# Editing an antibody Fv against a Streptomyces glyoxalase-family protein

The starting design is an antibody Fv, with a heavy variable domain (VH) and a light one (VL). It sits mainly against loops of its target, a Streptomyces protein of the glyoxalase/bleomycin resistance protein/dioxygenase superfamily.

Target: MPGMLRIHGTRGRPGTPSRPAPPRPTPNGCGPIAAAGAPADDRFMISGAHVVLYTRDAEADRAFLKDVVGFEHVDAGGGWLIFKLPPAEIAVHPTTGEPQHEVYLMCDDLTHTLTTLEDRGAEISRAITDQGWGLLAAVRLPSGTELPLYEPRHPTAHGDSP

Starting design: VH: QVQLQQSGPRLVRPSQTLSLTCAISGDSVSSENARWSWIRQSPSRGLEWLGRTNLAFGWYNDYAVSVKSRITVNPDTSRNQFTLQLNSVTPEDTALYYCARAYSENLLSPNYFDYWGQGTLVTVSS VL: QSALTQPASVSGSPGQSITISCTGTSSDVRSFNYVSWYQQHPDKAPKVLLYEDSKRPSGVSSRFSGSKSGNTASLTISGLQAEDQADYHCSSESILPPYVFGGGTKLTVL

Structure prediction before any mutation:
């Protein structure tokens, strides 16, 4: 269905070309050797992601994320809520159309999640379908944009496959 | 241009295994935008989706409940084809069998069957 | 019995418009999603006419249009032509199985 929620990836401000950071201080312990396992000293170039949803009714969509979905948040000033997401992953998929970025909310039990959201007033805009890689549905934000949700059947980057 | 060419026997005895092959040209069985299905058609049941195979973070197979205990759909990447095996057939499995590509532009786009094989009429009879 | 219900046959005269219905038979109407339509001439494989309820693939005449309201999808053929005489099938995505087909509709052009 067209109208799935799209986000603009934040780009264009060049990720500042890294200047080499000064070496981190070593922990002051009884002669510990630094643990193996972390990649070389450049792992800290990207520390997180900030996802922006552009909408025609930001107040309504913020209230939805706050009250219906139930994300924790901070206020960046004047009601600009920044919501805490569960762990996230990025995947790349080919398209024959226009390149785009999309955000899917993941859950462990799509049927239960939809029932809970519906009880809290969400409108289901796409019924559950089996896509092979997961069960997929969507709810409609108050602004009219769809917010897709899915229950993965693939391995996830933050955990073992179910 | 994508083409699906079917092959396999047209007569199968009851209790035996029905095996069909679908050779793909103009696309890859490993395409992430495609799912490869078997669909059959009979006068009494019309079109009936049987099962699929597709590559998405690994190979996935899905089967219709009505045949799930008897069906296997396998990709063959080296020959760029996929196969149907339907075990323990009865005369109720007599049908015109099609392979088809279910295609979508993106993960959120619904699939539709845009290319079909030529069809194989399989008769299950003593 | 198919999970999607279509009339067994419809007929029309050249130049008329006809409509073929496809109704979900599940008690959960929200599982009736993303309808596609296929045309099948005798002894040939089906050919897609519409997907995502109303979108036309390249090369399909604008005489074929689709709509969906509630639990019923419709295929409309305007300016009916002799070549439109065929079987017409709807399909929908679902949970299990992921694709279901209607029973098919035979269109006769008088």
């Amino acid at each position: 269905m067209p109208g799935m929620l799209r986000i603009h990836g934040t780009r264009g401000r060049p990720g500042t070309p890294s200047r080499p950071a000064p070496p981190r201080p070593t922990p002051n312990g009884c002669g510990p050797i630094a643990a193996a396992g972390a990649p070389a000293d450049d792992r800290f170039m990207i520390s997180g992601a900030h996802v922006v949803l552009y909408t025609r009714d930001a107040e309504a969509d913020r209230a939805f994320l706050k009250d219906v979905v139930g994300f924790e948040h901070v206020d960046a000033g004047g009601g600009w809520l920044i919501f805490k997401l569960p762990p996230a992953e990025i995947a790349v998929h080919p398209t024959t159309g226009e390149p785009q970025h999309e955000v899917y909310l993941m859950c462990d039990d799509l049927t239960h999640t939809l029932t809970t959201l519906e009880d809290r007033g969400a409108e289901i805009s796409r019924a559950i379908t089996d896509q092979g890689w997961g069960l997929l549905a969507a709810v409609r934000l108050p602004s009219g944009t769809e917010l897709p949700l899915y229950e993965p059947r693939h391995p996830t980057a933050h955990g073992d496959s179910p | 241009q994508v083409q699906l060419q079917q092959s396999g026997p047209r007569l199968v005895r009851p209790s035996q295994t029905l095996s069909l092959t679908c050779a793909i040209s103009g696309d890859s069985v490993s395409s992430e935008n495609a799912r490869w299905s078997w669909i059959r058609q009979s006068p009494s049941r019309g079109l009936e989706w049987l099962g699929r195979t597709n590559l998405a973070f690994g190979w996935y197979n899905d089967y219709a409940v009505s045949v799930k205990s008897r069906i296997t759909v396998n990709p063959d990447t080296s020959r760029n084809q996929f196969t149907l095996q339907l075990n323990s057939v009865t005369p109720e499995d007599t049908a015109l069998y099609y392979c088809a590509r279910a295609y979508s532009e993106n993960l959120l786009s619904p699939n539709y069957f845009d290319y079909w094989g030529q069809g194989t009429l399989v008769t299950v009879s003593s | 019995q198919s999970a999607l219900t279509q009339p067994a046959s419809v007929s029309g005269s050249p130049g008329q418009s006809i409509t073929i219905s496809c109704t979900g038979t599940s008690s959960d109407v929200r599982s009736f999603n993303y309808v596609s339509w296929y045309q099948q001439h005798p002894d040939k494989a089906p050919k897609v006419l519409l997907y995502e309820d109303s979108k036309r693939p390249s090369g399909v005449s604008s005489r074929f249009s689709g709509s969906k309201s509630g639990n019923t999808a419709s295929l409309t053929i305007s300016g009916l032509q002799a070549e439109d005489q065929a079987d017409y099938h709807c399909s929908s995505e679902s949970i299990l199985p992921p694709y279901v087909f209607g029973g098919g509709t035979k269109l006769t052009v008088l």

Every structure and binding outcome here is computed, not measured. Numbering runs sequentially along each chain rather than by an antibody scheme, and binder residues are marked VH or VL.

In CDR-H1, VH Glu32 and Asn33 meet target His93 and Pro94. In CDR-H2, VH Arg52 hydrogen-bonds to the backbone of target Asp130, while VH Ala56 and Phe57 rest against target Trp133. CDR-H3 reaches target Thr96, Gly97, Arg126 and Trp133, among others. The VL loops touch target Glu118, Arg126 and Ile128.

## VL arginine 30 to serine and tyrosine 34 to arginine

What happens when CDR-L1 carries its arginine at a different position?

Prediction: By the model, this variant is less likely to bind than the start, which remains the running best.

The edits remove a salt bridge from VL Arg30 to target Glu118 and the VL Tyr34 ring that lies against target Arg126. An arginine replacing that ring might repel Arg126, but the variant cannot be placed reliably enough to tell.

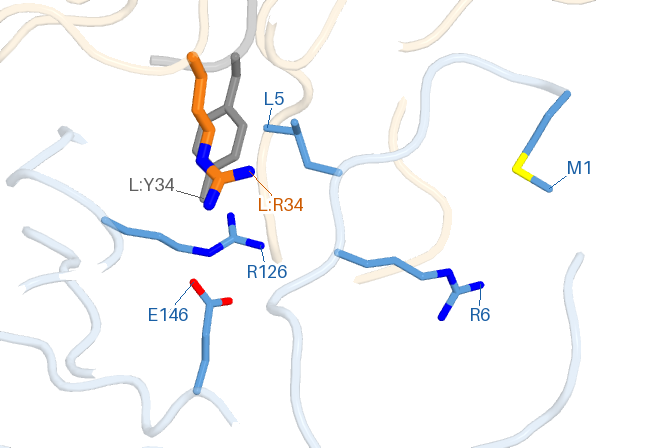
VL tyrosine 34 to arginine, with the old side chain gray, the new one orange and target residues, including Arg126 and Glu146, blue. Dashes in these pictures mark polar contacts in a single prediction; the text goes by what most predictions agree on, which may be fewer bonds.

## VH asparagine 106 to arginine; VL phenylalanine 32 to serine

Does it help to add a positive charge to CDR-H3 and take a ring from CDR-L1?

Prediction: The model finds binding more likely, and both edits enter the running best.

VH Asn106 only grazes target Gln100, whereas the longer, charged arginine forms a salt bridge with target Glu102. VL Ser32 brushes target Ser125 through Ala127, where phenylalanine has no lasting contact. Elsewhere, VH Leu107 gains contact with target Tyr104, and VH Asn33 loses its hydrogen bond to the target backbone. The salt bridge is a plausible cause, though this variant cannot separate the edits.

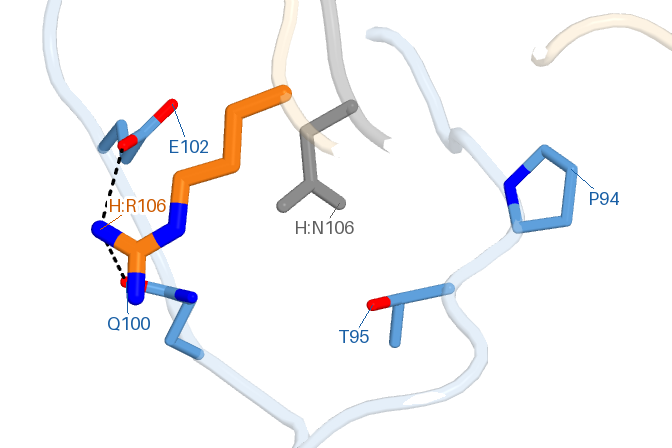
VH asparagine 106 to arginine, with target Pro94, Thr95, Gln100 and Glu102.

## VH alanine 56 to isoleucine

Is there room for a larger hydrophobic side chain in CDR-H2?

Prediction: This variant is more likely to bind, by the model, and becomes the running best.

Both side chains lie against target Trp133, but branched isoleucine probably covers more of its broad ring. VH Asn33 also gains a hydrogen bond to target His93.

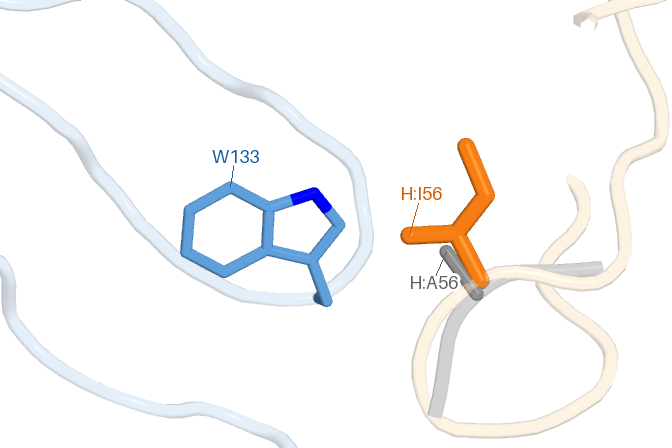
VH alanine 56 to isoleucine beside target Trp133, with the old binder laid onto the new pose.

## VH arginine 52 to leucine, tyrosine 60 to asparagine and asparagine 111 to histidine; VL aspartate 28 to threonine

How do these edits across CDR-H2, CDR-H3 and CDR-L1 fare together?

Prediction: Binding is far less likely in the model, so the running best stands.

Before the edits, VH Arg52 hydrogen-bonds to the backbone of target Asp130, and VH Tyr60 covers target Gly132, Trp133 and His154. The other two positions make little contact. Leucine's side chain cannot donate a hydrogen bond and asparagine has no ring, making the CDR-H2 edits the likelier causes, although the variant has no dependable pose to inspect.

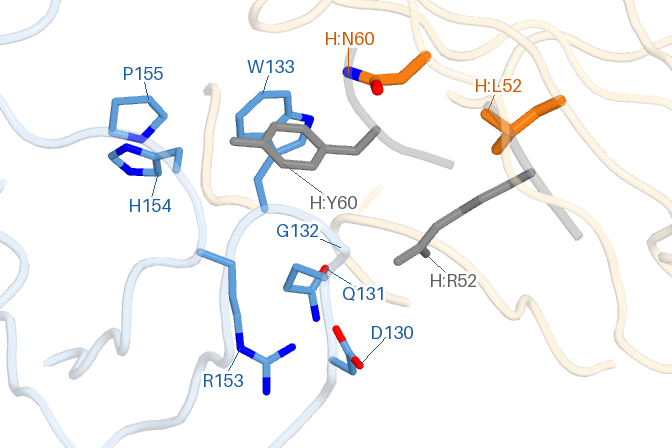
VH tyrosine 60 to asparagine and arginine 52 to leucine, with target Asp130 through Trp133 and Arg153 through Pro155.

## VH tyrosine 60 to phenylalanine

Does this CDR-H2 ring need its hydroxyl?

Prediction: The model rates the variant about as likely to bind, and the running best keeps tyrosine.

Phenylalanine preserves the contacts with target Gly132, Trp133 and His154 and adds target Arg153. The ring appears to do the work, with the hydroxyl contributing little.

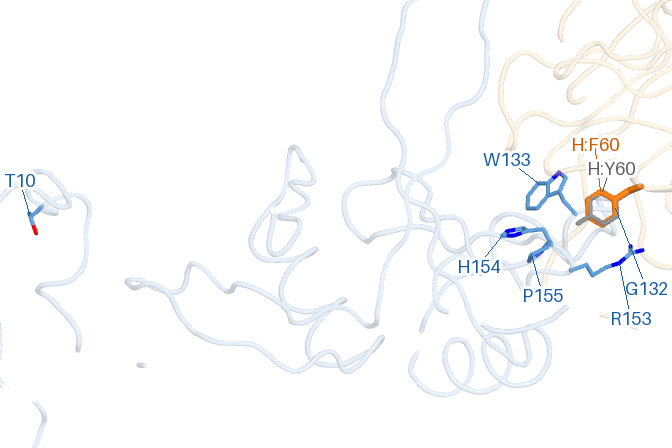
VH tyrosine 60 to phenylalanine, with target residues including Gly132, Trp133, Arg153 and His154.

## VH asparagine 33 to serine and isoleucine 56 to methionine; VL arginine 30 to glycine and isoleucine 95 to leucine

What follows from shorter side chains in CDR-H1 and CDR-L1, with hydrophobic swaps in CDR-H2 and CDR-L3?

Prediction: The variant is far less likely to bind, by the model, and none of its edits is kept.

VH Ser33 loses asparagine's hydrogen bond to target His93. VL Gly30 gives up arginine's hydrogen bond to target Thr115 and salt bridge with target Glu118. VH Met56 still meets target Trp133, while VL Leu95 trades target Ile128 for Thr129 and Asp130. These losses may add up, and no one edit can be blamed.

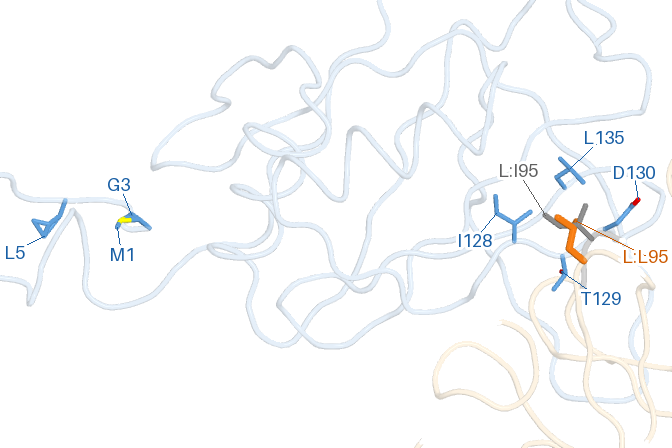
VL isoleucine 95 to leucine, with target residues including Ile128, Thr129 and Asp130.

## VH arginine 52 to glutamine; VL leucine 96 to phenylalanine

Can a neutral amide replace the CDR-H2 arginine while CDR-L3 gains a ring?

Prediction: The model makes this pair far less likely to bind, leaving the running best unchanged.

VL Leu96 has no regular target partner, whereas VH Arg52 holds the backbone of target Asp130. Again a variant lacking this arginine yields no trustworthy pose. That suggests its reach or charge matters, though the bulky phenylalanine could also interfere.

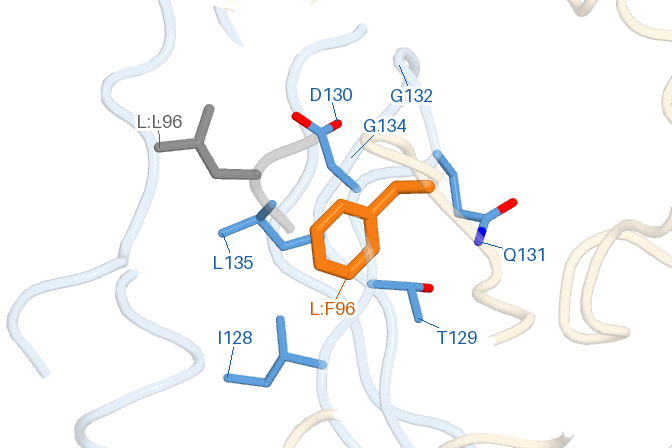
VL leucine 96 to phenylalanine, with the variant laid onto the earlier design's pose and target residues including Ile128 through Gly132.

## VL serine 94 to glycine

What does removing this CDR-L3 side chain do?

Prediction: The modelled likelihood of binding hardly moves, and serine stays in the running best.

Both residues hydrogen-bond to target Asp130 backbone to backbone, which probably explains why the side chain is dispensable. VH Asn33 gains contact with target Pro94 without evident benefit.

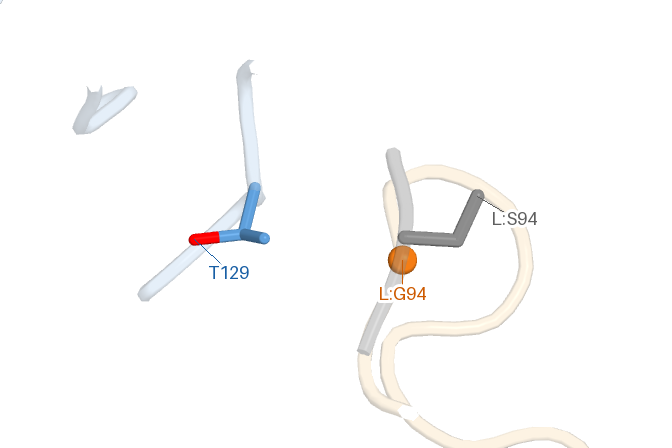
VL serine 94 to glycine, with target Thr129.

## VH valine 29 to isoleucine, asparagine 54 to leucine and proline 110 to valine; VL aspartate 53 to asparagine

What comes of editing all three VH CDRs and removing a charge from CDR-L2?

Prediction: Binding becomes more likely, by the model, and all four edits join the running best.

VH position 29 and VL position 53 have no sustained target contact before or after. VH Leu54 newly brushes target Gln131 and Trp133, and VH Val110 grazes target Arg126 as proline does. Elsewhere, VH Glu105 settles against target Thr95 and Thr96, and target Gln131 gains a hydrogen bond with VH Asn111 while losing its contacts with VH Arg35. The edits may reshape the loops, since their direct contacts do not explain the gain.

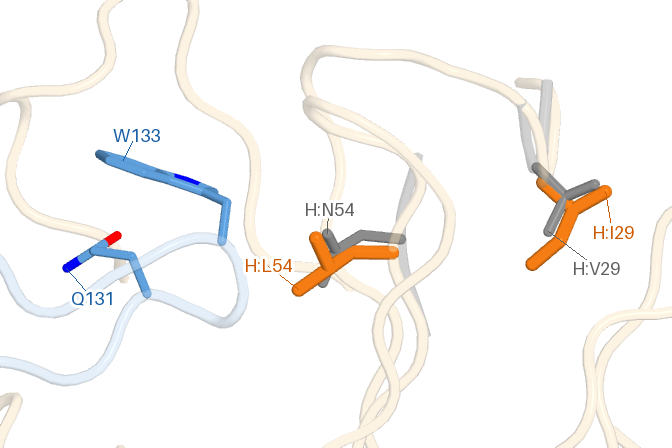
VH asparagine 54 to leucine and valine 29 to isoleucine, with target Gln131 and Trp133.

## VL leucine 96 to arginine

Does a positive charge here in CDR-L3 make a difference?

Prediction: By the model, binding is about as likely as before, and the edit is not carried forward.

Neither side chain engages the target consistently, which may explain the tolerance. VH Tyr60 gains a hydrogen bond to the backbone of target His154, and VH Asp62 a salt bridge with target Arg153, so extra contacts need not improve a prediction.

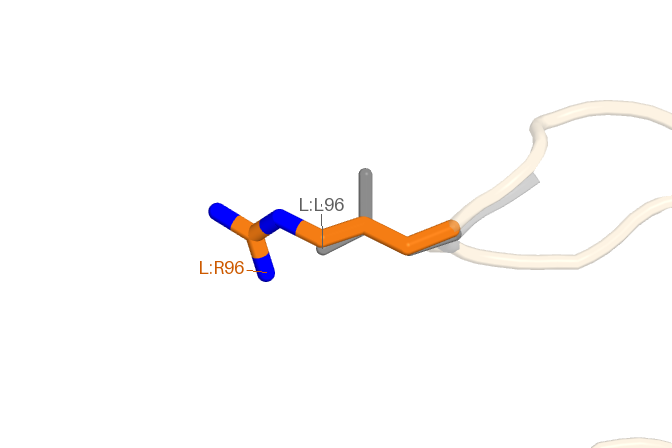
VL leucine 96 to arginine, with no target residue close enough to be drawn.

## VH arginine 106 to threonine; VL valine 29 to alanine

How does the design respond to smaller residues in CDR-H3 and CDR-L1?

Prediction: It is less likely to bind in the model, and the running best holds.

In the running best, VH Arg106 lies against and hydrogen-bonds to target Gln100, besides pairing with target Glu102. Short, neutral threonine only skims them. VL Ala29 loses valine's faint contact with target Ala127 and Ile128. The pose also shifts, and VH Glu105 loses hydrogen bonds to target Thr95 and the Thr96 backbone. Either edit could contribute.

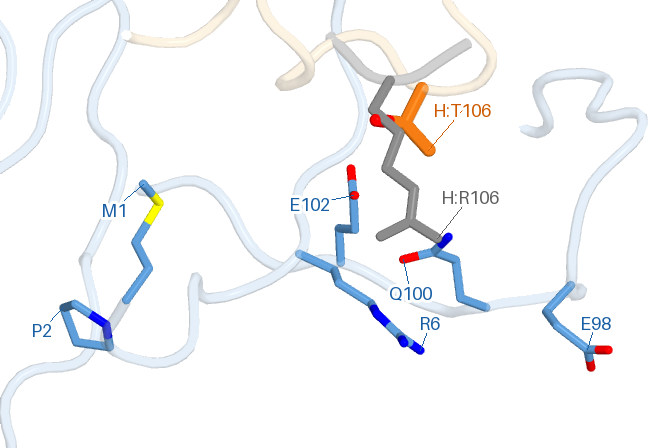
VH arginine 106 to threonine, with target residues including Glu98, Gln100 and Glu102.

## VH arginine 106 to glycine

What if this CDR-H3 position alone changes, losing its side chain?

Prediction: The model judges binding less likely, so arginine stays.

The contacts with target Gln100 and Glu102 vanish, and neighboring VH Glu105 loses its packing against target Thr95 and its hydrogen bond to the backbone of target Gly97. This isolates the position's importance, although glycine's flexibility may matter alongside the missing charge.

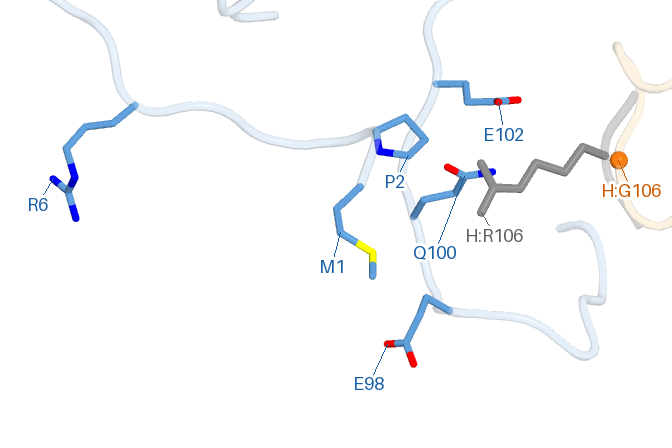
VH arginine 106 to glycine, with target residues including Gln100 and Glu102.

## VH phenylalanine 57 to tyrosine and tyrosine 60 to aspartate

Does a more polar CDR-H2 suit the target?

Prediction: This variant is less likely to bind, by the model, and is set aside.

VH Tyr57 keeps phenylalanine's contacts with target Ala91, Trp133 and His154. VH Asp60, unlike tyrosine, scarcely reaches target Gly132 and Trp133 and misses His154. Because phenylalanine is tolerated at VH position 60, losing the ring is the likelier explanation, though neither edit is tested alone.

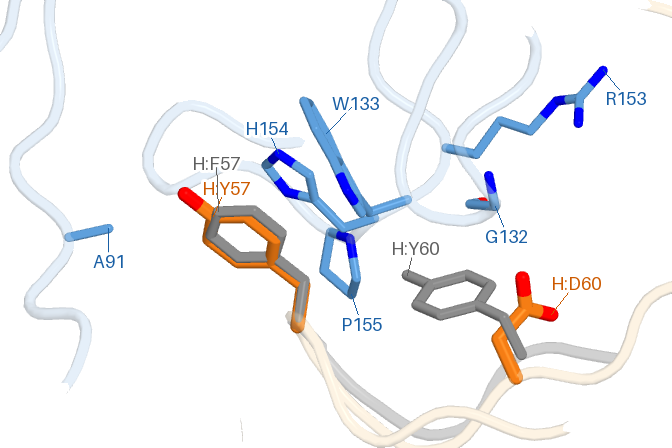
VH phenylalanine 57 to tyrosine and tyrosine 60 to aspartate, with target residues including Ala91, Gly132, Trp133 and His154.

## VH arginine 52 to asparagine, leucine 54 to tyrosine and arginine 106 to tyrosine; VL serine 94 to arginine

What happens when CDR-H2 and CDR-H3 each lose an arginine and gain a ring, while CDR-L3 gains an arginine?

Prediction: Binding comes out less likely in the model, and the running best is retained.

In a shifted pose, VH Asn52 and VL Arg94 both lack their predecessors' hydrogen bonds to target Asp130. VH Tyr54, like leucine, makes only glancing contact. VH Tyr106 rests on target Thr95 and Gln100 and hydrogen-bonds to the backbone of target Glu98, but cannot form the salt bridge with target Glu102. The new contacts apparently fail to offset the losses.

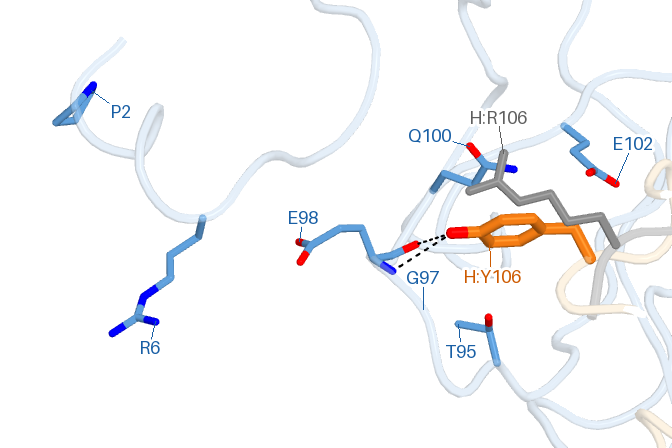
VH arginine 106 to tyrosine, with target residues including Thr95, Glu98, Gln100 and Glu102.

## VH glutamate 32 to threonine; VL asparagine 33 to leucine

How do a neutral residue in CDR-H1 and a hydrophobic one in CDR-L1 compare with the running best?

Prediction: They leave the design less likely to bind, by the model, and neither is adopted.

VH Thr32 keeps the backbone hydrogen bond to target His93 but loses glutamate's packing against target Pro94. VL Leu33 loses asparagine's light touch on target Arg126 and Ala127, and VH Asn33 no longer hydrogen-bonds to target His93. Gains elsewhere, including a salt bridge from VL Glu52 to target Arg126, seem insufficient to compensate.

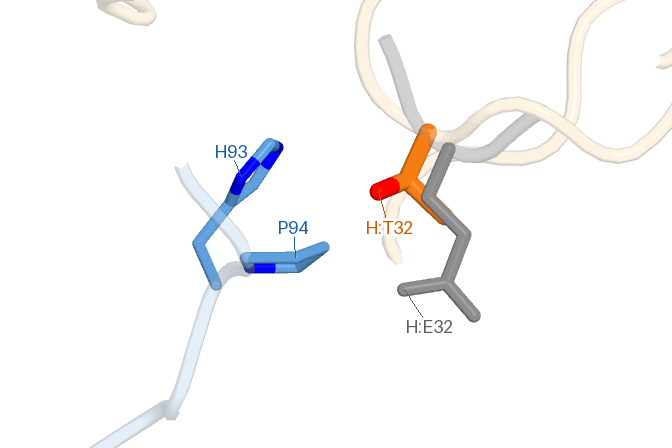
VH glutamate 32 to threonine, with target His93 and Pro94.

## The overall best design

The best design carries VH valine 29 to isoleucine, asparagine 54 to leucine, alanine 56 to isoleucine, asparagine 106 to arginine and proline 110 to valine, plus VL phenylalanine 32 to serine and aspartate 53 to asparagine. By the model, it is far more likely to bind than the start, with moderate confidence in its predicted interface.

Final design: VH: QVQLQQSGPRLVRPSQTLSLTCAISGDSISSENARWSWIRQSPSRGLEWLGRTLLIFGWYNDYAVSVKSRITVNPDTSRNQFTLQLNSVTPEDTALYYCARAYSERLLSVNYFDYWGQGTLVTVSS VL: QSALTQPASVSGSPGQSITISCTGTSSDVRSSNYVSWYQQHPDKAPKVLLYENSKRPSGVSSRFSGSKSGNTASLTISGLQAEDQADYHCSSESILPPYVFGGGTKLTVL

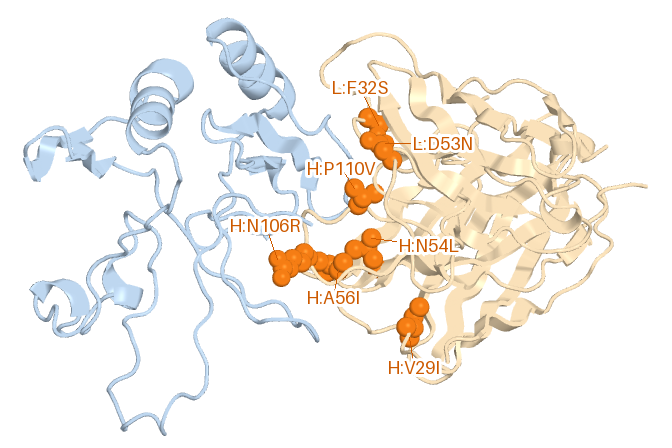
The whole final complex, with the target pale blue, the binder pale orange and side chains that differ from the start as orange spheres.

## What this target wants from a binder

The predictions favor hydrophobic cover around target Trp133: isoleucine over alanine at VH position 56, and an aromatic ring, tyrosine or phenylalanine, at VH position 60. VH Phe57 and Leu107 also cover that tryptophan, while VH Leu108 lies against target Tyr104, Leu136 and Pro148, though neither leucine is ever varied.

They also favor long, positive side chains at two sites: VH Arg106 facing target Gln100 and Glu102, and VH Arg52 reaching the backbone of target Asp130. The case for VH Arg52 rests on combined edits, as does that for keeping VH Glu32 and Asn33 beside target His93, and VL Ile95 against target Ile128. VH Glu105 adds hydrogen bonds along target Thr95 through Gly97.

The predictions argue against replacing either arginine with a neutral residue, putting a small polar side chain at VH position 60, or stripping several supporting contacts at once. They leave more freedom at VL positions 94 and 96, which tolerate glycine and arginine, respectively.